Interviewer: The target is the plasmid stabilization protein ParE from Pseudomonadaceae: MLTIALTDKAQSDLEGIHEYYATICGSVVANRIVIDVLGELESLRTFSGLGRRSEFPGVRELVLGRYPYAAPYRVKGDQVQVLRVLHHSMDR

The starting nanobody is: QVQLQESGGGLVQAGGSLRLSCAASGNISSNDFMGWYRQAPGKEREFVAGILGDEIGYADSVKGRFTISRDNAKNTVYLQMNSLKPEDTAVYYCAAILMKSGEMYWGQGTQVTVSS

This is the structural model for those sequences.
Amino acid sequence: MLTIALTDKAQSDLEGIHEYYATICGSVVANRIVIDVLGELESLRTFSGLGRRSEFPGVRELVLGRYPYAAPYRVKGDQVQVLRVLHHSMDR
Amino acid sequence: QVQLQESGGGLVQAGGSLRLSCAASGNISSNDFMGWYRQAPGKEREFVAGILGDEIGYADSVKGRFTISRDNAKNTVYLQMNSLKPEDTAVYYCAAILMKSGEMYWGQGTQVTVSS
Repeated sequence: MLTIALTDKAQSDLEGIHEYYATICGSVVANRIVIDVLGELESLRTFSGLGRRSEFPGVRELVLGRYPYAAPYRVKGDQVQVLRVLHHSMDR
Repeated sequence: QVQLQESGGGLVQAGGSLRLSCAASGNISSNDFMGWYRQAPGKEREFVAGILGDEIGYADSVKGRFTISRDNAKNTVYLQMNSLKPEDTAVYYCAAILMKSGEMYWGQGTQVTVSS
């Protein structure tokens, strides 16, 4: 099993997601959303090839199933490094 | 897309109760957020209560007095408003957020007026 590491930018992305939903839906719903996002990222510890290949060498992208986010990541040694958690349209 | 229709607003004496309904149509499920917001004259629209799956949240100003619930078979969300106060007077809006896309939809609003 690999370990998951969030870059400073990925951590900041998650904080922004929380702030957005806390403002429009209240903190209870915002907390749940962030827990769900982190839960989807946890699958990469076991299945680091789950994400699709990106245009950047060595970088894969996990498209989240329930929320409008994608997480570019790379595997470095025994770590899955989550680089960002970015908003995307489902129609792409 | 999603259409929302509020009902149940009106005039009520302080201490009284009202029940608002919001019927949703279109591609929406219990995995999407539905909530109530209100806007008093001269104020910004503010969150009142919301529901996503089994998670329910309330604004501090309404906790203990308002209850949100959902009937999944009818795609309808309710706001039971008890112990109403004049400061609860506002236009109440229903909203939905489709979680997979982030798209947000609003109803037309229903007036609630609480007299002393």

Where do they meet?

Designer: Mainly on a helical stretch of the target from Tyr21 to Ile33, and on its Gly65 to Pro68 loop. All three of the binder's CDR loops take part, along with framework residues Tyr37 and Phe47. Numbering is sequential along each chain, not by an antibody scheme. Every structure and binding effect here is a computed prediction, not a measurement.

Interviewer: Each design is compared with its parent, the best so far. What does L52F+I97S do?

Designer: The binder's Leu52 rests against the target's Val29 and Ile33, and its Ile97 against the target's Ile24. The pair is predicted to weaken binding greatly, leaving no reliable docking. Phenylalanine may crowd the helix, or serine may give up a hydrophobic contact.

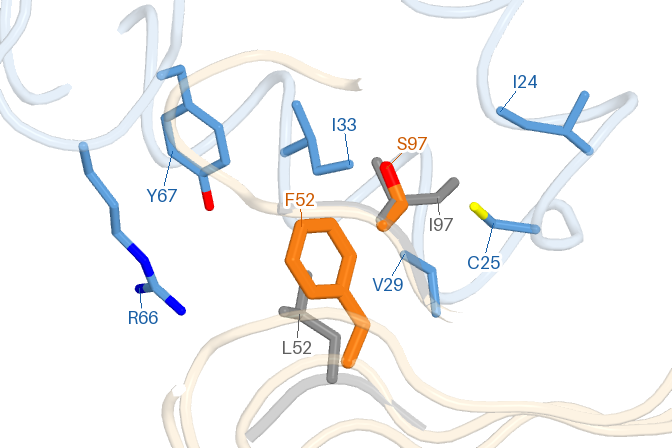
L52F+I97S overlaid on the parent's pose near target Ile24, Val29 and Ile33, with old side chains gray, new ones orange and target residues blue. Here and below, any dashes link polar atoms that lie close in one sampled model; the text goes by what most predictions agree on, which may be fewer bonds.

Interviewer: What about F33L?

Designer: The binder's Phe33, in CDR1, lies on the target's Cys25 and Val29. Leucine scores far below it, and the model cannot place the binder with confidence. Hydrophobicity alone seems insufficient, so the flat ring probably matters.

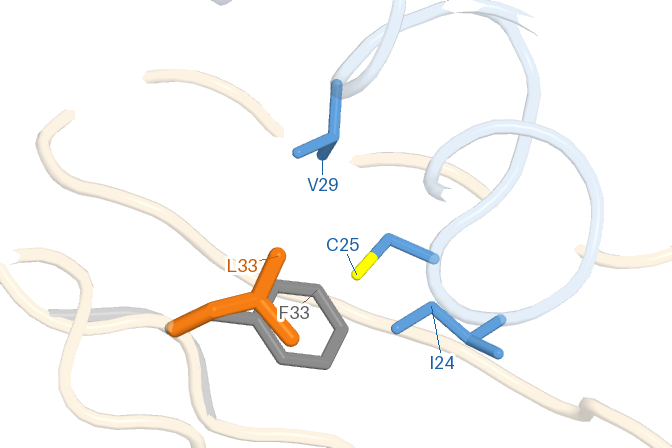
F33L overlaid on the parent's pose, beside target Ile24, Cys25 and Val29.

Interviewer: And F33I+M99G?

Designer: This replaces the same ring and the binder's Met99, which nestles among the target's Tyr21, Ile33 and Tyr67. The design ranks far worse, with no settled pose. Both edits remove hydrophobic surface, and either could be responsible.

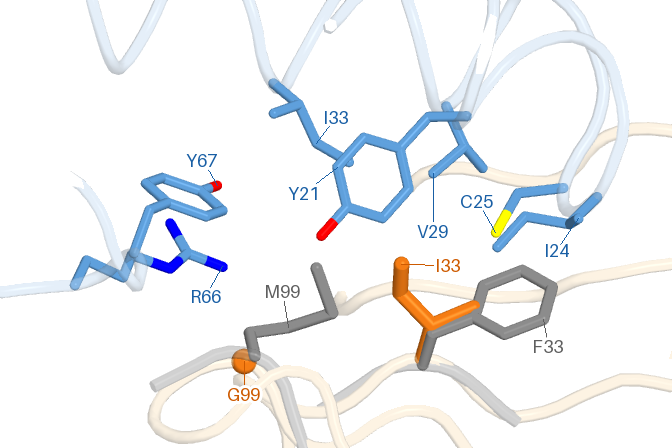
F33I+M99G overlaid on the parent's pose, with target Tyr21, Cys25, Val29, Ile33 and Tyr67.

Interviewer: How does G57Q+G102W fare?

Designer: The binder's Gly57 grazes the target's Val28, and its Gly102 grazes the target's Pro68. The design is much less likely to bind, by the model, and its placement is uncertain. Either glycine may allow a close approach or backbone shape that a side chain prevents.

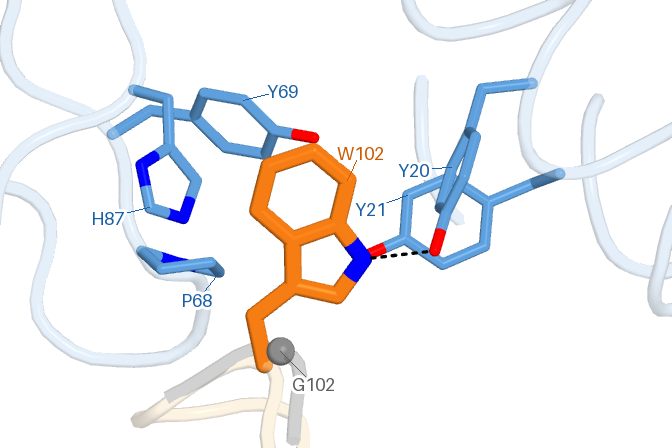
G102W near target Tyr20, Tyr21, Pro68 and His87.

Interviewer: What does N31D do?

Designer: The binder's Asn31, in CDR1, only brushes the target's Arg66. The edit is predicted to be beneficial, and this design becomes the parent. Asp31 makes no consistent target contact here, so contacts don't explain the gain, though a negative charge near arginine could help.

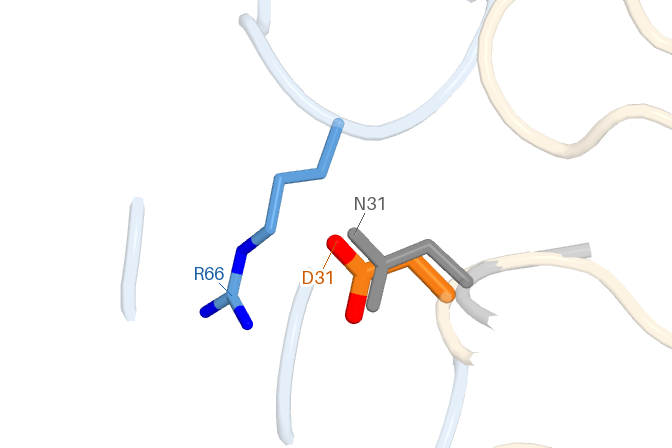
N31D beside target Arg66.

Interviewer: And L52K+G57H?

Designer: Both are in the binder's CDR2, with Leu52 on the target's Val29 and Ile33, and Gly57 skimming its Val28. Predicted binding weakens sharply, and no dependable pose emerges. Lysine would bring positive charge to a hydrophobic patch near the target's Arg32, but histidine could also be at fault.

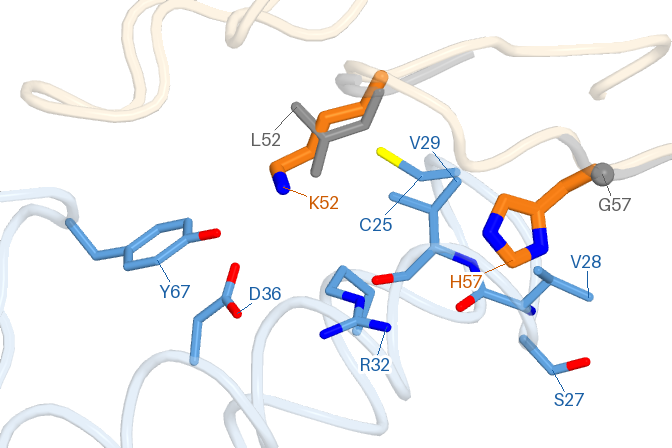
L52K+G57H overlaid on the parent's pose, with target Val28, Val29 and Arg32.

Interviewer: What happens with G57R+K100R?

Designer: The binder's Gly57 is still beside the target's Val28, while its Lys100 now lightly touches the target's Gly65 to Pro68 loop. The design scores far below the parent and lacks a clear docking. Replacing glycine is the more drastic change, though the pair cannot separate the effects.

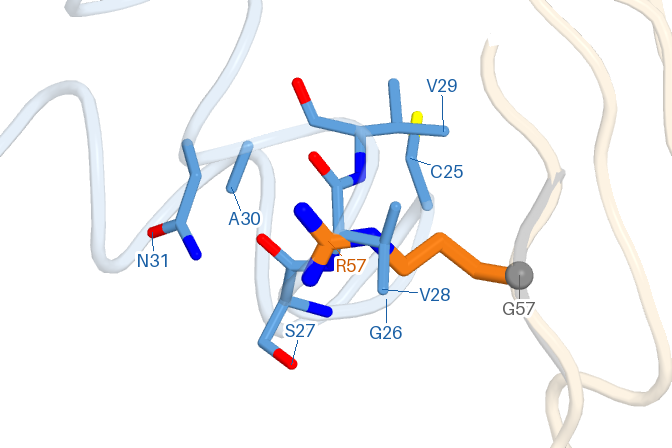
G57R overlaid on the parent's pose, along target Cys25 to Asn31.

Interviewer: How about I97P?

Designer: The binder's Ile97, at the start of CDR3, leans on the target's Ile24. Proline is predicted to be strongly deleterious, with the complex left ill defined. Its rigid ring and missing backbone NH may distort the base of the loop.

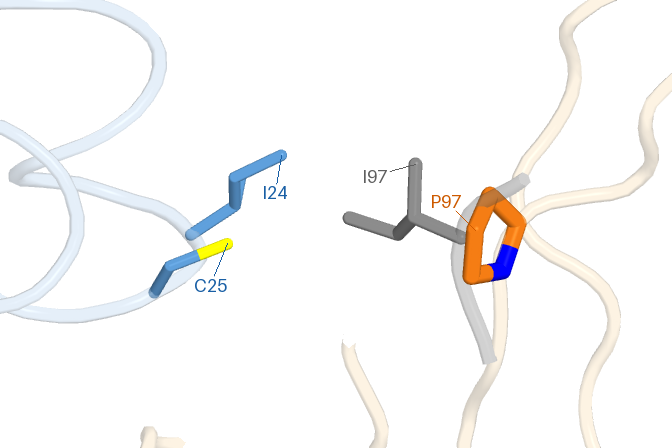
I97P overlaid on the parent's pose, beside target Ile24 and Cys25.

Interviewer: And S101L+G102V?

Designer: The binder's Ser101 brushes the target's Pro68 and His87, and its Gly102 also brushes that proline. This ranks far worse, and the model finds no convincing arrangement. Branched valine may suit the CDR3 turn poorly, although leucine could contribute.

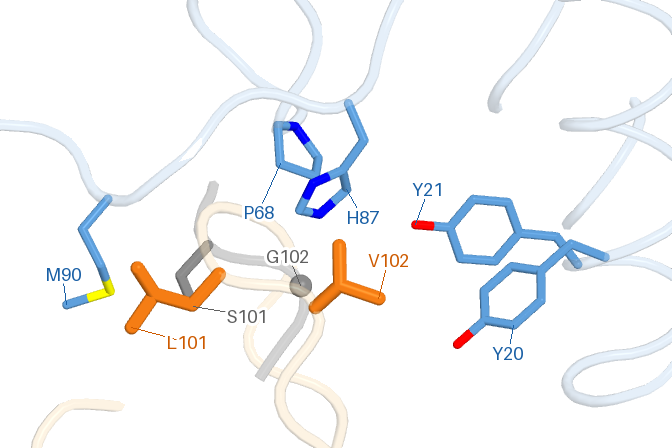
S101L+G102V near target Tyr21, Pro68 and His87.

Interviewer: What about S101T+G102L?

Designer: These change the same binder residues beside the target's Pro68. By the model, binding is far less likely, again without a trustworthy pose. Threonine resembles serine, so suspicion falls on losing the glycine.

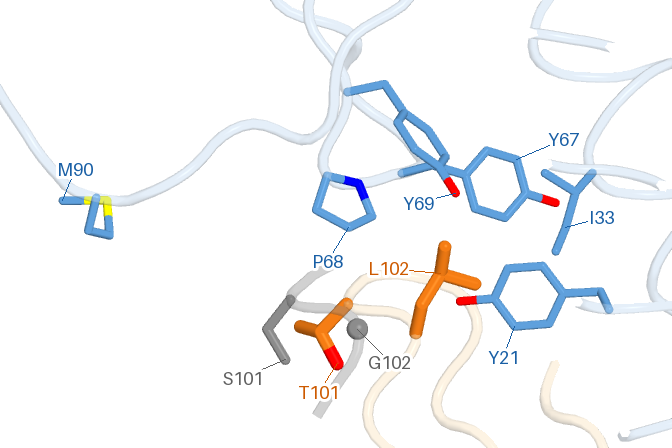
S101T+G102L near target Tyr21, Tyr67 and Pro68.

Interviewer: What does M99I do?

Designer: The binder's Met99 reaches between the target's Tyr21, Ile33 and Tyr67. Isoleucine is predicted to weaken binding substantially, and the docking becomes unreliable. Shorter and branched near the backbone, it probably cannot follow methionine's path.

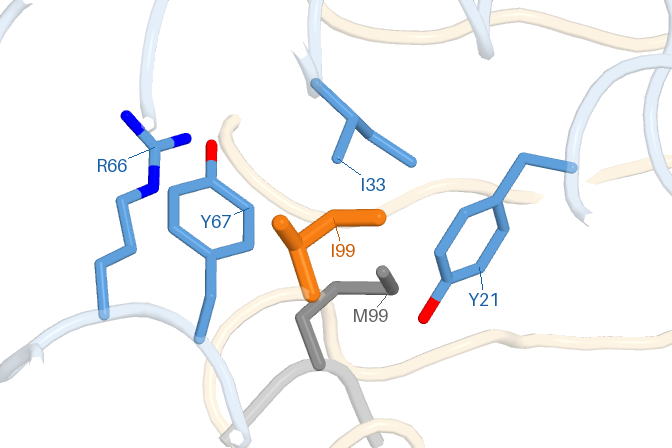
M99I among target Tyr21, Ile33, Arg66 and Tyr67.

Interviewer: And F33P+S101N?

Designer: The binder's Phe33 covers the target's Cys25 and Val29, while its Ser101 sits lightly against the target's Pro68 and His87. The design scores far below the parent, with no firm placement. Losing the ring is a plausible cause, given F33L, but asparagine's share is unknown.

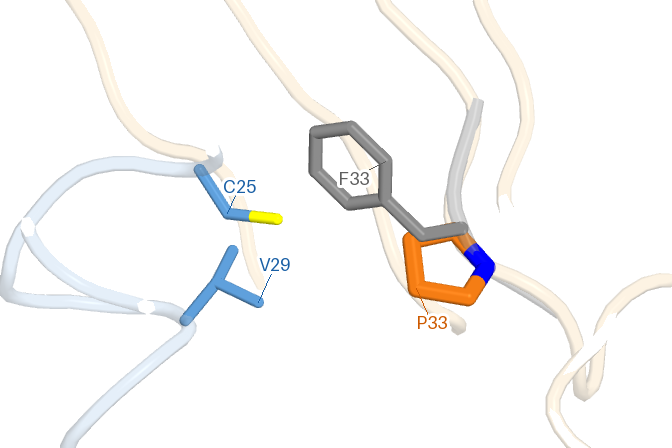
F33P overlaid on the parent's pose, beside target Cys25 and Val29.

Interviewer: How does M99H fare?

Designer: It replaces the binder's methionine in that pocket of target Tyr21, Ile33 and Tyr67. The prediction is strongly deleterious, and the pose is uncertain. Histidine is stiffer and more polar, so together with M99I this suggests the pocket favors a slender, flexible, nonpolar chain.

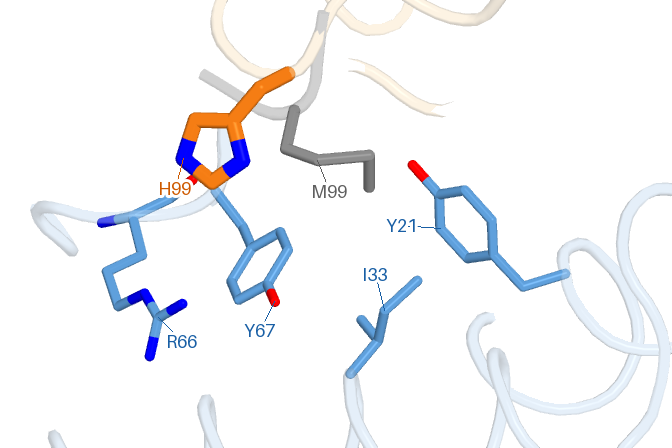
M99H among target Tyr21, Ile33, Arg66 and Tyr67.

Interviewer: What about K100R+S101W?

Designer: The binder's Lys100 skims the target's Gly65 to Pro68 loop, and its Ser101 the target's Pro68 and His87. The pair is predicted to strengthen binding, and both edits join Asp31 in the parent. Arg100 forms a backbone-to-backbone hydrogen bond with the target's Arg66, while Trp101 only grazes Pro68. CDR3 may sit better against the loop, but neither edit can be credited alone. The result also points to position 57 as the likelier problem in G57R+K100R.

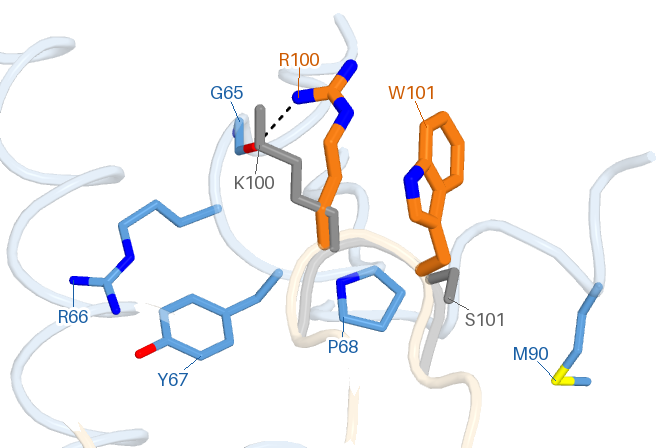
K100R+S101W beside target Gly65 to Pro68 and Met90.

Interviewer: And G102L on this parent?

Designer: The binder's Gly102 still just reaches the target's Pro68. Leucine ranks far worse, with no well-defined complex. This isolates the position and fits the earlier tryptophan, valine and leucine designs: the turn probably needs glycine's flexibility or small size.

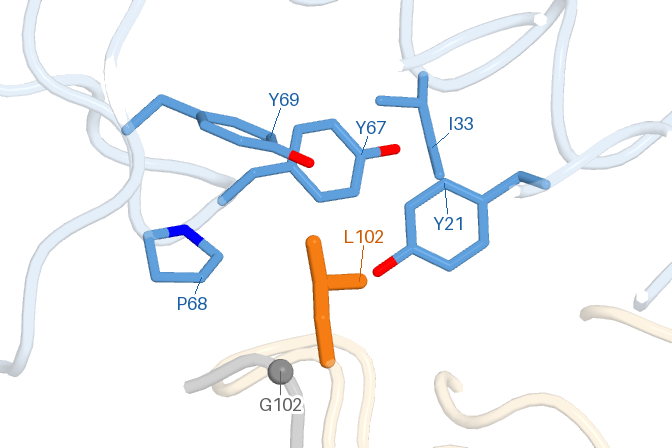
G102L near target Tyr21, Tyr67, Pro68 and Tyr69.

Interviewer: What does F33Y do?

Designer: The binder's Phe33 lies across the target's Cys25 and Val29. Tyrosine scores above it and is kept. Tyr33 holds both contacts, while the binder's Tyr37 stops pressing on the target's Ile24 and its Phe47 leaves the target's Gly26. Keeping a ring plausibly preserves the fit that leucine, isoleucine and proline cannot, but the contacts don't explain the gain.

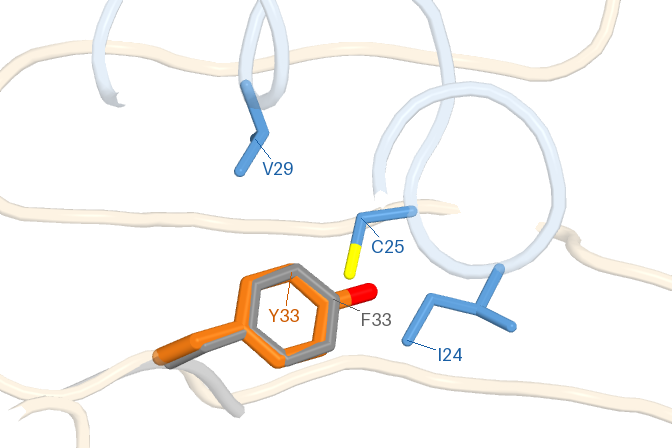
F33Y beside target Ile24, Cys25 and Val29.

Interviewer: Which design is best overall?

Designer: The one carrying N31D+F33Y+K100R+S101W, which ranks far better than the start and has a confidently predicted interface: QVQLQESGGGLVQAGGSLRLSCAASGNISSDDYMGWYRQAPGKEREFVAGILGDEIGYADSVKGRFTISRDNAKNTVYLQMNSLKPEDTAVYYCAAILMRWGEMYWGQGTQVTVSS

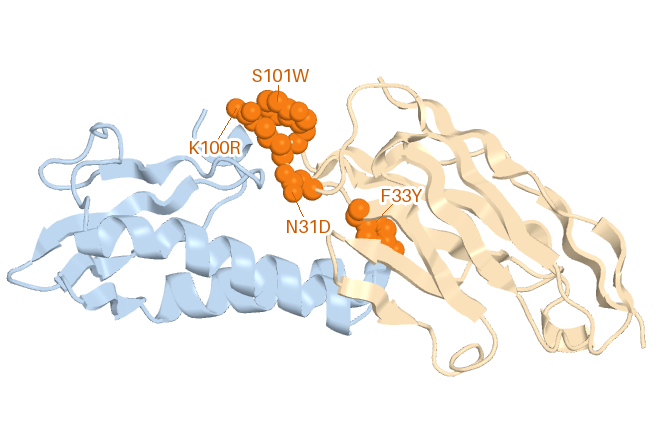
The whole final complex, with the target pale blue, the binder pale orange and side chains that differ from the start as orange spheres.

Interviewer: So what does this target want from a binder?

Designer: The predictions favor hydrophobic cover for the helical stretch. That means an aromatic ring at binder position 33, preferably tyrosine, on the target's Cys25 and Val29, and methionine at 99 among the target's Tyr21, Ile33 and Tyr67. The binder's Leu52 covers the target's Val29 and Ile33, though it is only ever changed alongside another edit. Around these, the binder's Phe47 meets the target's Cys25, its Glu55 lies against the target's Arg32, and its Tyr37 hydrogen bonds to the backbone of the target's Ile24.

At the loop, they favor polar partners for the target's Arg66. In the final model, the binder's Asp31 makes a salt bridge and a backbone hydrogen bond with it, contacts not seen consistently when that edit first appears. The binder's Arg100, favored together with Trp101, rests against the same arginine and pairs with its backbone.

They disfavor nonaromatic residues at binder position 33, branched or ring side chains at 99, proline at 97 and bulk at 102. Gly57 also seems best kept, although that evidence comes only from paired edits.